Antibody variants against an actinomycete acyl carrier protein

The target was an acyl carrier protein from Actinomycetes: MTTDPVTTTPRTPRLTPEQVLDIVGAELRAELRLEEHALTAGDHLDLLPGADSVRLMRVIAALERRYDIEFDDEEIRTAETVGDLGTLLIAGLGEAGSGR

The starting antibody Fv, numbered sequentially along each chain, was: VH: EVQLQESGPSLVKPSQTLSLTCSVTGDSIGRRTWSWIRKFPGNKLEYMGYITYKGRTRYHPSLKSRISITRDTSKNQYYLQLNSVTTEDTATYYCARGASRYWGQGTSVTVSS VL: DIVLTQSPATLSVTPGDSVSLSCRASQSLRAFLHWYQQKSHESPRLLIKYIMISMSGIPSRFSGSGSGTDFTLSINSVETEDFGMYFCQQSSSSPVTFGGGTKLEIK

Computed backbone of the complex, before any changes:
Amino acid sequence: MTTDPVTTTPRTPRLTPEQVLDIVGAELRAELRLEEHALTAGDHLDLLPGADSVRLMRVIAALERRYDIEFDDEEIRTAETVGDLGTLLIAGLGEAGSGR
Amino acid sequence: EVQLQESGPSLVKPSQTLSLTCSVTGDSIGRRTWSWIRKFPGNKLEYMGYITYKGRTRYHPSLKSRISITRDTSKNQYYLQLNSVTTEDTATYYCARGASRYWGQGTSVTVSS
Amino acid sequence: DIVLTQSPATLSVTPGDSVSLSCRASQSLRAFLHWYQQKSHESPRLLIKYIMISMSGIPSRFSGSGSGTDFTLSINSVETEDFGMYFCQQSSSSPVTFGGGTKLEIK
């Protein structure tokens, strides 16, 4: 993760990596029925209890619908961890465009 | 409502360059991935390539030597150039948002002497 | 390149019939299989992404299923507006490829 500029009160809200992880984690917990499960960025998606390809794609689709974004299938295909889903969400919201 | 509209010549001679424009309304092209797809006579579809929101391109390997996809964010347009066309490039050309989520109307291009 | 083989090539039905359209891949696609409809004189429309996730506004009579290399688009109680071409498409491996299509036509 590259450094982002320090922001105090942006006109368009900018999500921190922690907030993005919380959003992704909430979707994973809801879809996989992992309520109150602690999730970290390093957790591998295919090793989460209840994970299968259909349920994981439902998480992807829910994020796309909620945030009106269209993830790139190549990037979805290579995502392995909870943190990788966070990176996808940041990129889809346009947050990565400001990271350099 | 997002709308995509292809424009360009309907007739191109062999060995020339086919140049098409996709004009987008209702969305900013700087935020999305944009693609070109074509449909040959006989209903065969070919995914030609795309340009990402960061300006990176990816092309079908069979076209890589003669295709270029570019964009102009200030005009909210993106473009296809296909060099050295032959009659086998006769097709309906579509622009599309995302990998192929929203499609334009399509424009028919004939390559003929 | 991943080859997608659609069958049957043509399916002639009466409105009200239920049908299944097959797409078979030359290698595993995982979840990266999508279905498109193209009616006469219209552009293609994405119906279902990732095997079974319906796009917004798609009638519930359309559903997708399958896994690995074998996928199905089902249409329960075909309506007159459903006639046209149906294509599967994979995004599991580059290059992205489409199937040859199934024409759904009125008997």
């Amino acid at each position: 993760m590259t450094t982002d500029p320090v922001t105090t009160t942006p006109r368009t809200p900018r999500l921190t990596p922690e907030q993005v992880l919380d959003i992704v984690g909430a979707e994973l917990r809801a879809e996989l029925r992992l309520e109150e499960h602690a999730l970290t960025a390093g957790d591998h998606l295919d090793l989460l209890p209840g994970a299968d390809s259909v349920r994981l794609m439902r998480v992807i689709a829910a994020l796309e619908r909620r945030y009106d974004i269209e993830f790139d299938d190549e990037e979805i295909r290579t995502a392995e961890t909870v943190g990788d889903l966070g990176t996808l969400l940041i990129a889809g919201l346009g947050e990565a465009g400001s990271g350099r | 409502e997002v709308q995509l509209q292809e424009s360009g010549p309907s007739l191109v001679k062999p060995s020339q360059t086919l140049s098409l424009t996709c004009s987008v309304t209702g969305d900013s092209i700087g935020r999305r991935t944009w693609s070109w797809i074509r449909k040959f006579p006989g209903n065969k579809l070919e995914y030609m390539g795309y340009i990402t929101y960061k300006g990176r391109t990816r092309y079908h390997p069979s076209l890589k030597s003669r295709i270029s996809i570019t964009r102009d964010t200030s005009k909210n347009q993106y473009y296809l150039q296909l060099n050295s066309v032959t009659t086998e490039d006769t097709a309906t050309y579509y622009c599309a948002r995302g990998a192929s989520r929203y499609w334009g109307q399509g424009t028919s291009v004939t390559v003929s002497s | 390149d991943i080859v997608l083989t659609q069958s049957p090539a043509t399916l002639s039905v009466t409105p009200g019939d239920s049908v299944s359209l097959s797409c078979r891949a030359s290698q595993s696609l995982r979840a990266f299989l999508h279905w498109y409809q193209q009616k006469s004189h219209e552009s293609p429309r994405l119906l279902i992404k990732y095997i079974m996730i319906s796009m917004s506004g798609i009638p519930s009579r359309f559903s997708g299923s399958g896994s690995g290399t074998d996928f199905t688009l089902s249409i329960n109680s075909v309506e007159t507006e459903d006639f046209g071409m149906y294509f599967c498409q994979q995004s599991s491996s580059s290059p992205v490829t489409f199937g040859g299509g199934t024409k759904l036509e009125i008997k």

Every effect described here rests on a computer model's view of the interface, so structures and outcomes alike were predicted, not measured.

We began with two replacements, H:arginine 97 to histidine and L:methionine 52 to lysine (H: and L: mark the antibody's heavy and light chains; unprefixed residues are the target's). H:Arg97, in CDR-H3, had formed a salt bridge with Glu70, and L:Met52, in CDR-L2, had rested against Val54. The predicted effect was negative. The histidine hardly reached Glu70, while the lysine kept Val54 but brought its positive charge near Arg58. Either the lost bridge or the repulsion could have been responsible.

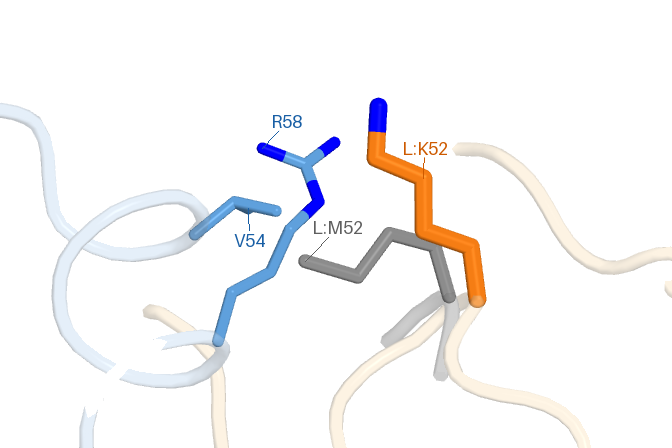
L:methionine 52 to lysine beside Val54 and Arg58, with the old side chain gray, the new one orange and target residues blue. Only one of the repeated predictions is pictured each time, with dashes for its possible hydrogen bonds; the text goes by what most predictions agree on, which may be fewer bonds.

Next came H:arginine 32 to histidine, in CDR-H1. The arginine had held Asp68, in a target loop, through a salt bridge and a backbone hydrogen bond. This variant had a negative predicted effect. Histidine made no lasting contact, probably because it is shorter and mostly uncharged.

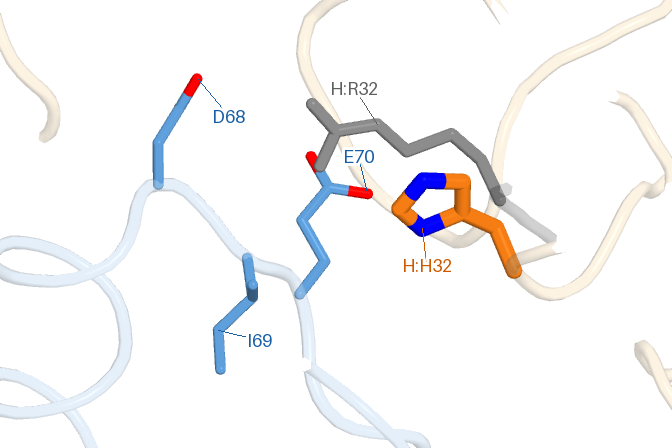
H:arginine 32 to histidine, with Asp68, Ile69 and Glu70.

In CDR-H2, H:tyrosine 50 to histidine was paired with H:arginine 58 to asparagine. The tyrosine had grazed Asp72 and Glu74, and the arginine had formed a salt bridge with Glu74. The predicted effect was neutral. The new residues only brushed Asp72 and Glu74, respectively, which suggested that this bridge was dispensable here.

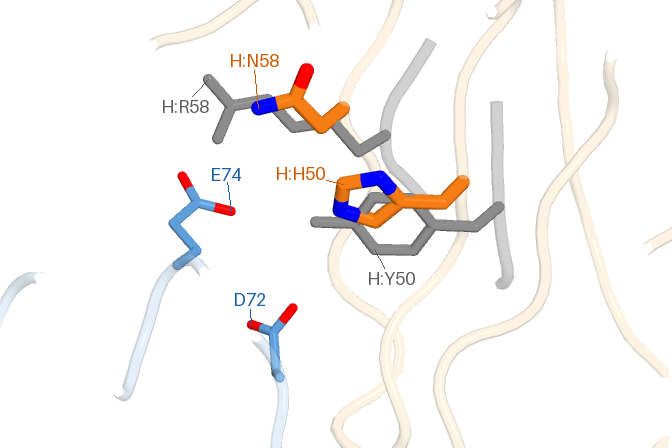
H:tyrosine 50 to histidine and H:arginine 58 to asparagine, with Asp72 and Glu74.

Then we had H:alanine 99 to serine, at a CDR-H3 position without a stable target contact. The prediction was essentially unchanged. Serine just reached Glu70, apparently too lightly to matter.

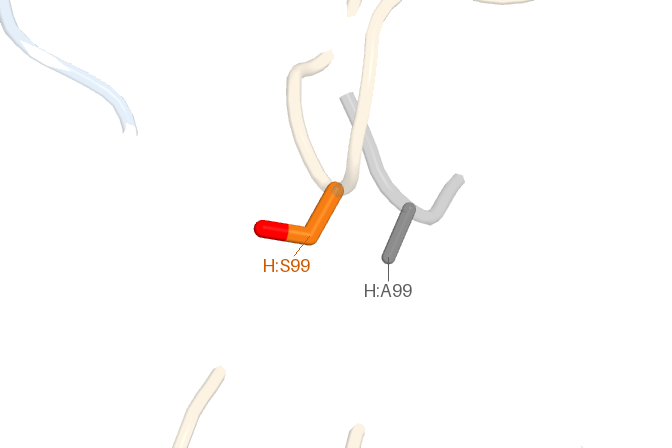
H:alanine 99 to serine, with no target residue close enough to draw.

Still on the starting design, the next replacement was L:methionine 52 to glutamate, at the position that leaned on Val54. Here the predicted effect was positive. Glutamate kept that contact, and also lay against Arg58 and formed a salt bridge with it, while L:Ala31 settled against Ser53. Charge complementarity was the likely reason: this helix offered a positive partner, the same one that lysine had faced with a like charge. This variant became the current lead.

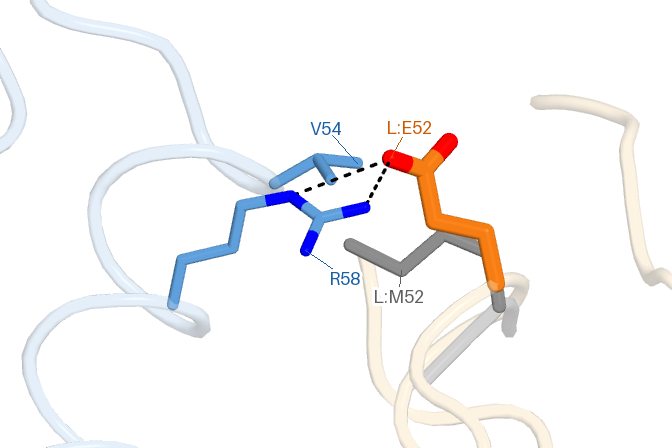
L:methionine 52 to glutamate, with Val54 and Arg58.

On that background, H:arginine 31 to glycine came with L:serine 92 to threonine. The arginine, in CDR-H1, had hydrogen-bonded to the backbone of Asp68, and the serine, in CDR-L3, had bonded through its own backbone to Arg77. Together they had a negative predicted effect. Threonine preserved its bond, whereas glycine lost touch with the target. That pointed toward the missing arginine, though neither replacement was tested alone.

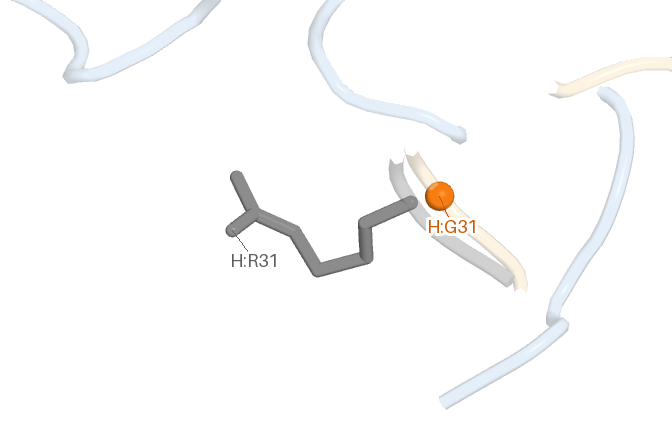
H:arginine 31 to glycine, with the old binder laid onto the new pose and no target residue near enough to draw.

Another variant combined H:glycine 98 to tyrosine with L:serine 91 to glutamine. The glycine's backbone had hydrogen-bonded to Glu70. The serine had sat against Asp73 and hydrogen-bonded to it, with its backbone bonding to Arg77. The predicted effect was strongly negative, and the complex could not be modelled with confidence. Two small residues had become larger, so crowding was plausible, but there were no reliable contacts to confirm it.

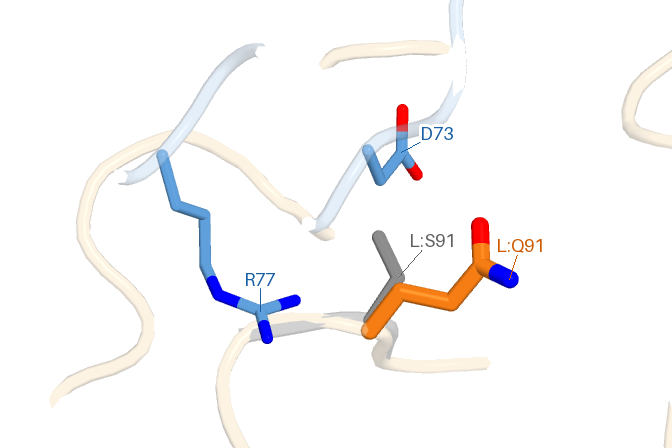
L:serine 91 to glutamine near Asp73 and Arg77, with the variant laid onto the earlier design's pose.

We then turned to H:tyrosine 53 to glutamate together with L:alanine 31 to tyrosine. H:Tyr53, in CDR-H2, had lain against Ala91 and Glu95, and L:Ala31, in CDR-L1, against Ser53. A large negative effect was predicted. The glutamate sat near the like charge of Glu95. The new tyrosine touched Ser53 and Met57, while L:Tyr50 lost its packing on Asp73. Repulsion, added bulk or both may have contributed.

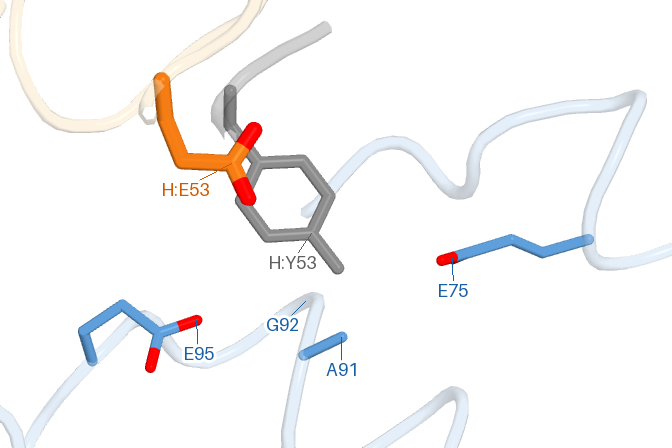
H:tyrosine 53 to glutamate, with Glu75, Ala91, Gly92 and Glu95.

H:arginine 32 to histidine then returned, now in the current lead, where the arginine still held Asp68. This time the predicted effect was strongly negative. Histidine lay against Ile69 and bonded to the backbone of Glu70, but both L:Phe32 and L:Tyr50 lost their packing on Asp73. On both backgrounds, then, histidine seemed a poor substitute for a long, charged side chain reaching Asp68.

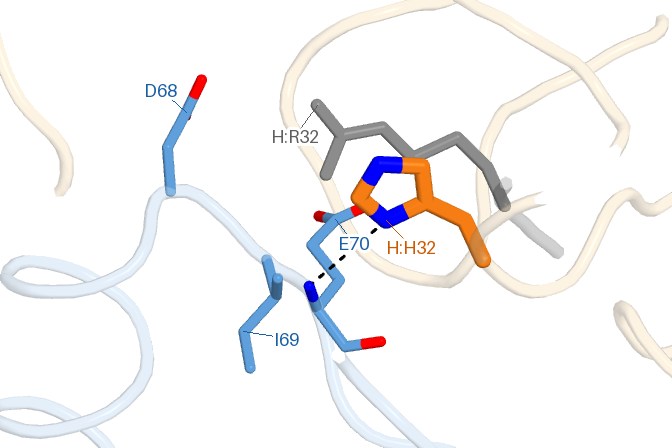
H:arginine 32 to histidine, with Asp68, Ile69 and Glu70.

One position along was H:threonine 33 to asparagine. The threonine had made no consistent contact with the target. In the prediction, the effect was neutral. Asparagine skimmed Asp72 and H:Arg58 added packing against Glu74, evidently to little advantage.

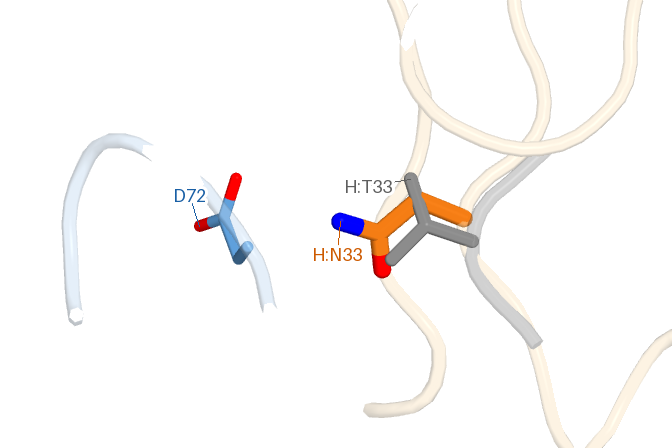
H:threonine 33 to asparagine, with Asp72.

The next pair was H:arginine 58 to leucine and L:isoleucine 53 to phenylalanine. The arginine had bridged to Glu74, and the isoleucine, in CDR-L2, had covered Met57, Arg58 and Ala61 on a target helix. Their predicted effect was large and negative. Leucine scarcely met Glu74. Phenylalanine kept all three partners, but H:Arg32 let go of Asp68. Since losing the Glu74 bridge had been tolerated earlier, the larger ring may have shifted the antibody, although the pairing left that unproven.

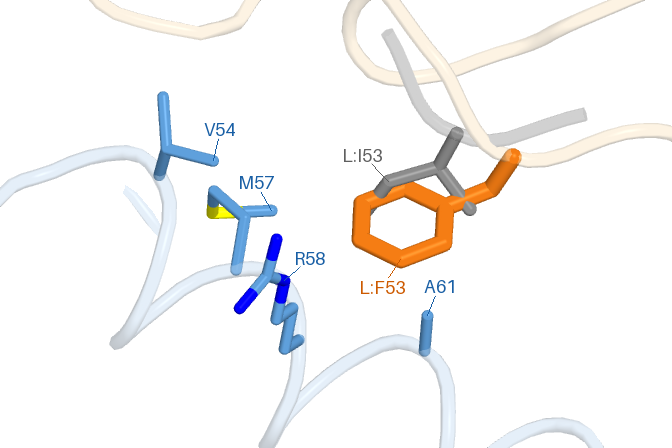
L:isoleucine 53 to phenylalanine, with Val54, Met57, Arg58 and Ala61.

Also in CDR-L2 was L:tyrosine 50 to valine. The tyrosine had spanned two helices, packing against Met57 and Asp73 and hydrogen-bonding to the latter. The predicted effect was sharply negative, and no dependable pose emerged. Valine has neither the ring's reach nor its hydroxyl, so presumably it could not do both jobs.

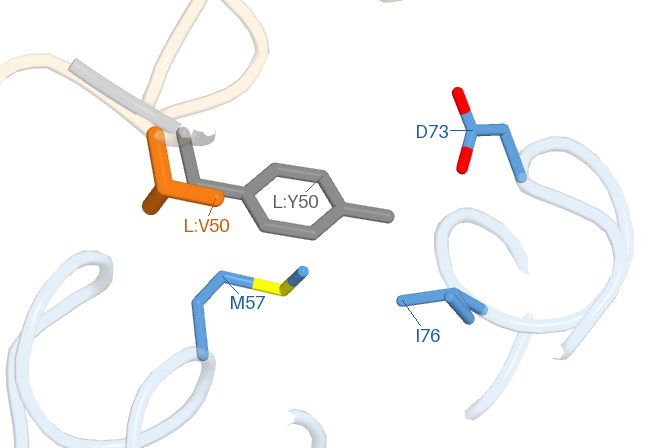
L:tyrosine 50 to valine, with Met57, Asp73 and Ile76.

Around Asp73, we next had L:histidine 34 to asparagine and L:serine 91 to asparagine. The histidine had only brushed that aspartate, while the serine had engaged both it and Arg77. For this variant the predicted effect was negative. L:Asn34 made no regular contact, and L:Asn91 reproduced the serine's interactions. However, L:Tyr50 lost packing on Asp73 and L:Ile53 on Met57, so the pair may have unsettled its neighbors.

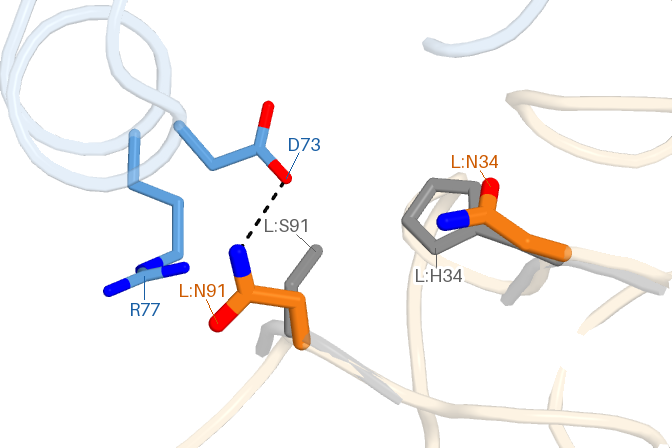
L:serine 91 to asparagine and L:histidine 34 to asparagine, with Asp73 and Arg77.

L:isoleucine 53 to threonine followed, at the position covering Met57, Arg58 and Ala61. It produced a strongly negative predicted effect. Threonine lost Met57 and only grazed the other two. A smaller, polar side chain probably left this largely nonpolar patch poorly covered. Along with the phenylalanine variant, this suggested a preference for a medium-sized hydrophobic residue.

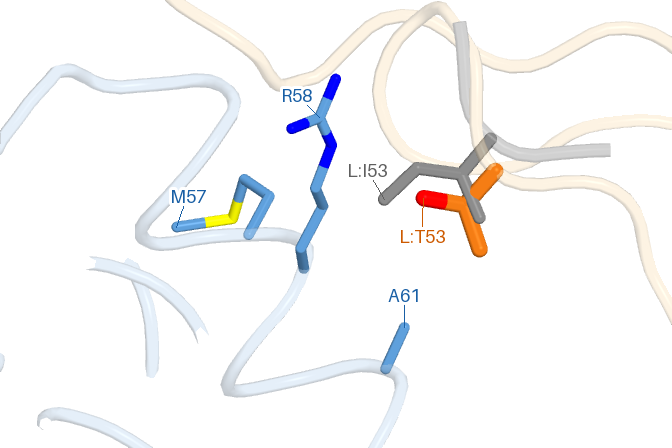
L:isoleucine 53 to threonine, with Met57, Arg58 and Ala61.

Then came H:arginine 58 to alanine with L:tyrosine 50 to alanine, at the residues that had engaged Glu74 and the Met57 and Asp73 pair, respectively. The predicted effect was negative. H:Ala58 had no stable partner, and L:Ala50 kept only Met57, while L:His34 picked up a hydrogen bond to Asp73. Losing the tyrosine was the likelier cause, though the contacts did not establish why this pair fared less badly than valine alone.

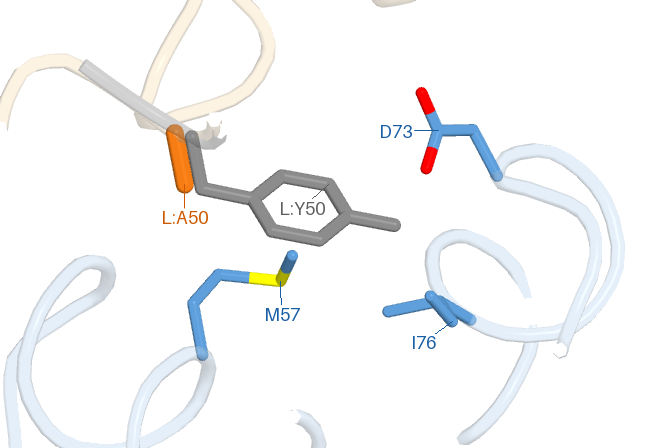
L:tyrosine 50 to alanine, with Met57, Asp73 and Ile76.

Another variant joined H:threonine 33 to asparagine with H:tyrosine 53 to lysine. The threonine had lacked a steady partner, and the tyrosine had rested on Ala91 and Glu95. The predicted effect was positive. Lysine hydrogen-bonded to the backbones of Ala91 and Gly92 and lay against Gly92. Asparagine again only skimmed Asp72, but H:Tyr50 now packed against that residue and hydrogen-bonded to it. Because the asparagine alone had been neutral, the lysine probably supplied the gain, though the two may have cooperated. An amine suits the exposed carbonyls at the end of a helix, where glutamate had instead met a like charge. This became the current lead, carrying both replacements along with L:Glu52.

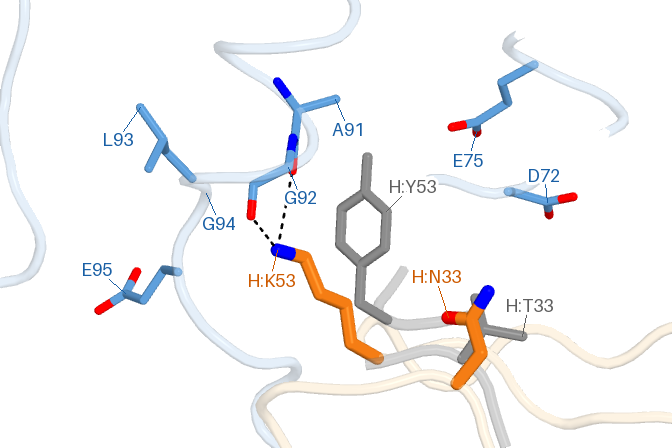
H:tyrosine 53 to lysine and H:threonine 33 to asparagine, with Asp72, Glu75 and the stretch from Ala91 to Glu95.

From there, L:serine 91 to valine was combined with L:serine 93 to alanine. The first serine had bonded to Asp73 and Arg77, and the second had lightly touched Arg77. The prediction showed a negative effect. Valine kept the packing on Asp73 and the backbone bond to Arg77 but could not hydrogen-bond to the aspartate. Alanine made no lasting contact, and several heavy-chain contacts also disappeared. The missing hydroxyl at L:91 was a likely cause.

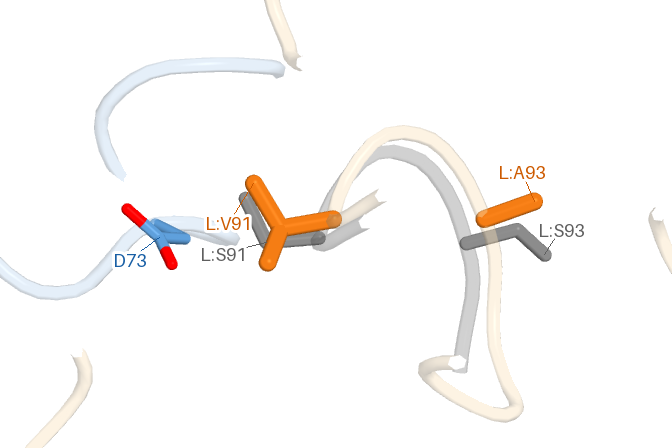
L:serine 91 to valine and L:serine 93 to alanine, with Asp73.

L:serine 91 to valine was also tried alone, at that same contact with Asp73 and Arg77. Its predicted effect was strongly negative. The hydrogen bond to Asp73 was again absent, H:Arg31 lost its bond to Asp68, and H:Lys53 lost both of its backbone bonds. A nonpolar group against a carboxylate seemed a poor fit, although the contacts left it unclear why the double replacement had been milder.

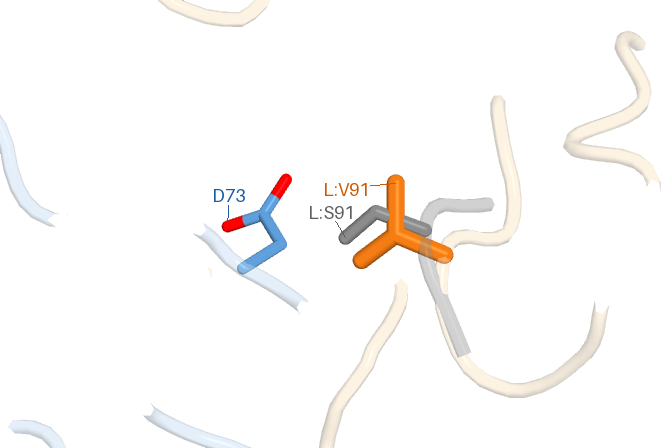
L:serine 91 to valine, with Asp73.

The best design overall therefore carried L:methionine 52 to glutamate, H:threonine 33 to asparagine and H:tyrosine 53 to lysine. Its interface was modelled with confidence, and the predicted effect relative to the start was strongly positive.

Its sequence was: VH: EVQLQESGPSLVKPSQTLSLTCSVTGDSIGRRNWSWIRKFPGNKLEYMGYITKKGRTRYHPSLKSRISITRDTSKNQYYLQLNSVTTEDTATYYCARGASRYWGQGTSVTVSS VL: DIVLTQSPATLSVTPGDSVSLSCRASQSLRAFLHWYQQKSHESPRLLIKYIEISMSGIPSRFSGSGSGTDFTLSINSVETEDFGMYFCQQSSSSPVTFGGGTKLEIK

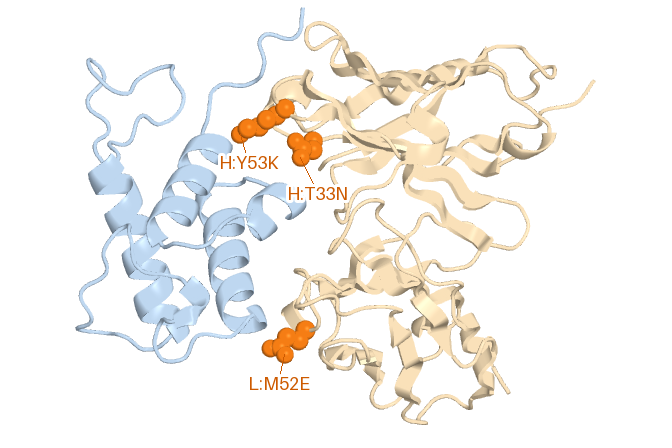
The whole final complex, with the target pale blue, the binder pale orange and the side chains that differ from the start as orange spheres.

So what did this target want? The predictions favored charges matched to the local surface. On the heavy chain, that meant arginines at H:31 and H:32 for Asp68, arginine at H:97 for Glu70, and lysine at H:53 for the backbone of Ala91 and Gly92. Of those arginines, only H:Arg32 was tested alone, and the bridge from H:Arg58 to Glu74 looked optional. On the light chain, glutamate at L:52 suited Arg58, and L:Lys49, never varied, paired with Glu64.

Between the helices, the predictions favored tyrosine at L:50 to link Met57 and Asp73, isoleucine at L:53 to cover the nonpolar patch, and a small hydrogen-bonding serine at L:91 against Asp73, with the untested L:Phe32 packing alongside. They disfavored histidine at H:32, smaller residues at L:50, threonine at L:53 and valine at L:91. Less certainly, because these came in pairs, they also argued against like charges near Arg58 or Glu95 and extra bulk at H:98, L:31, L:53 or L:91.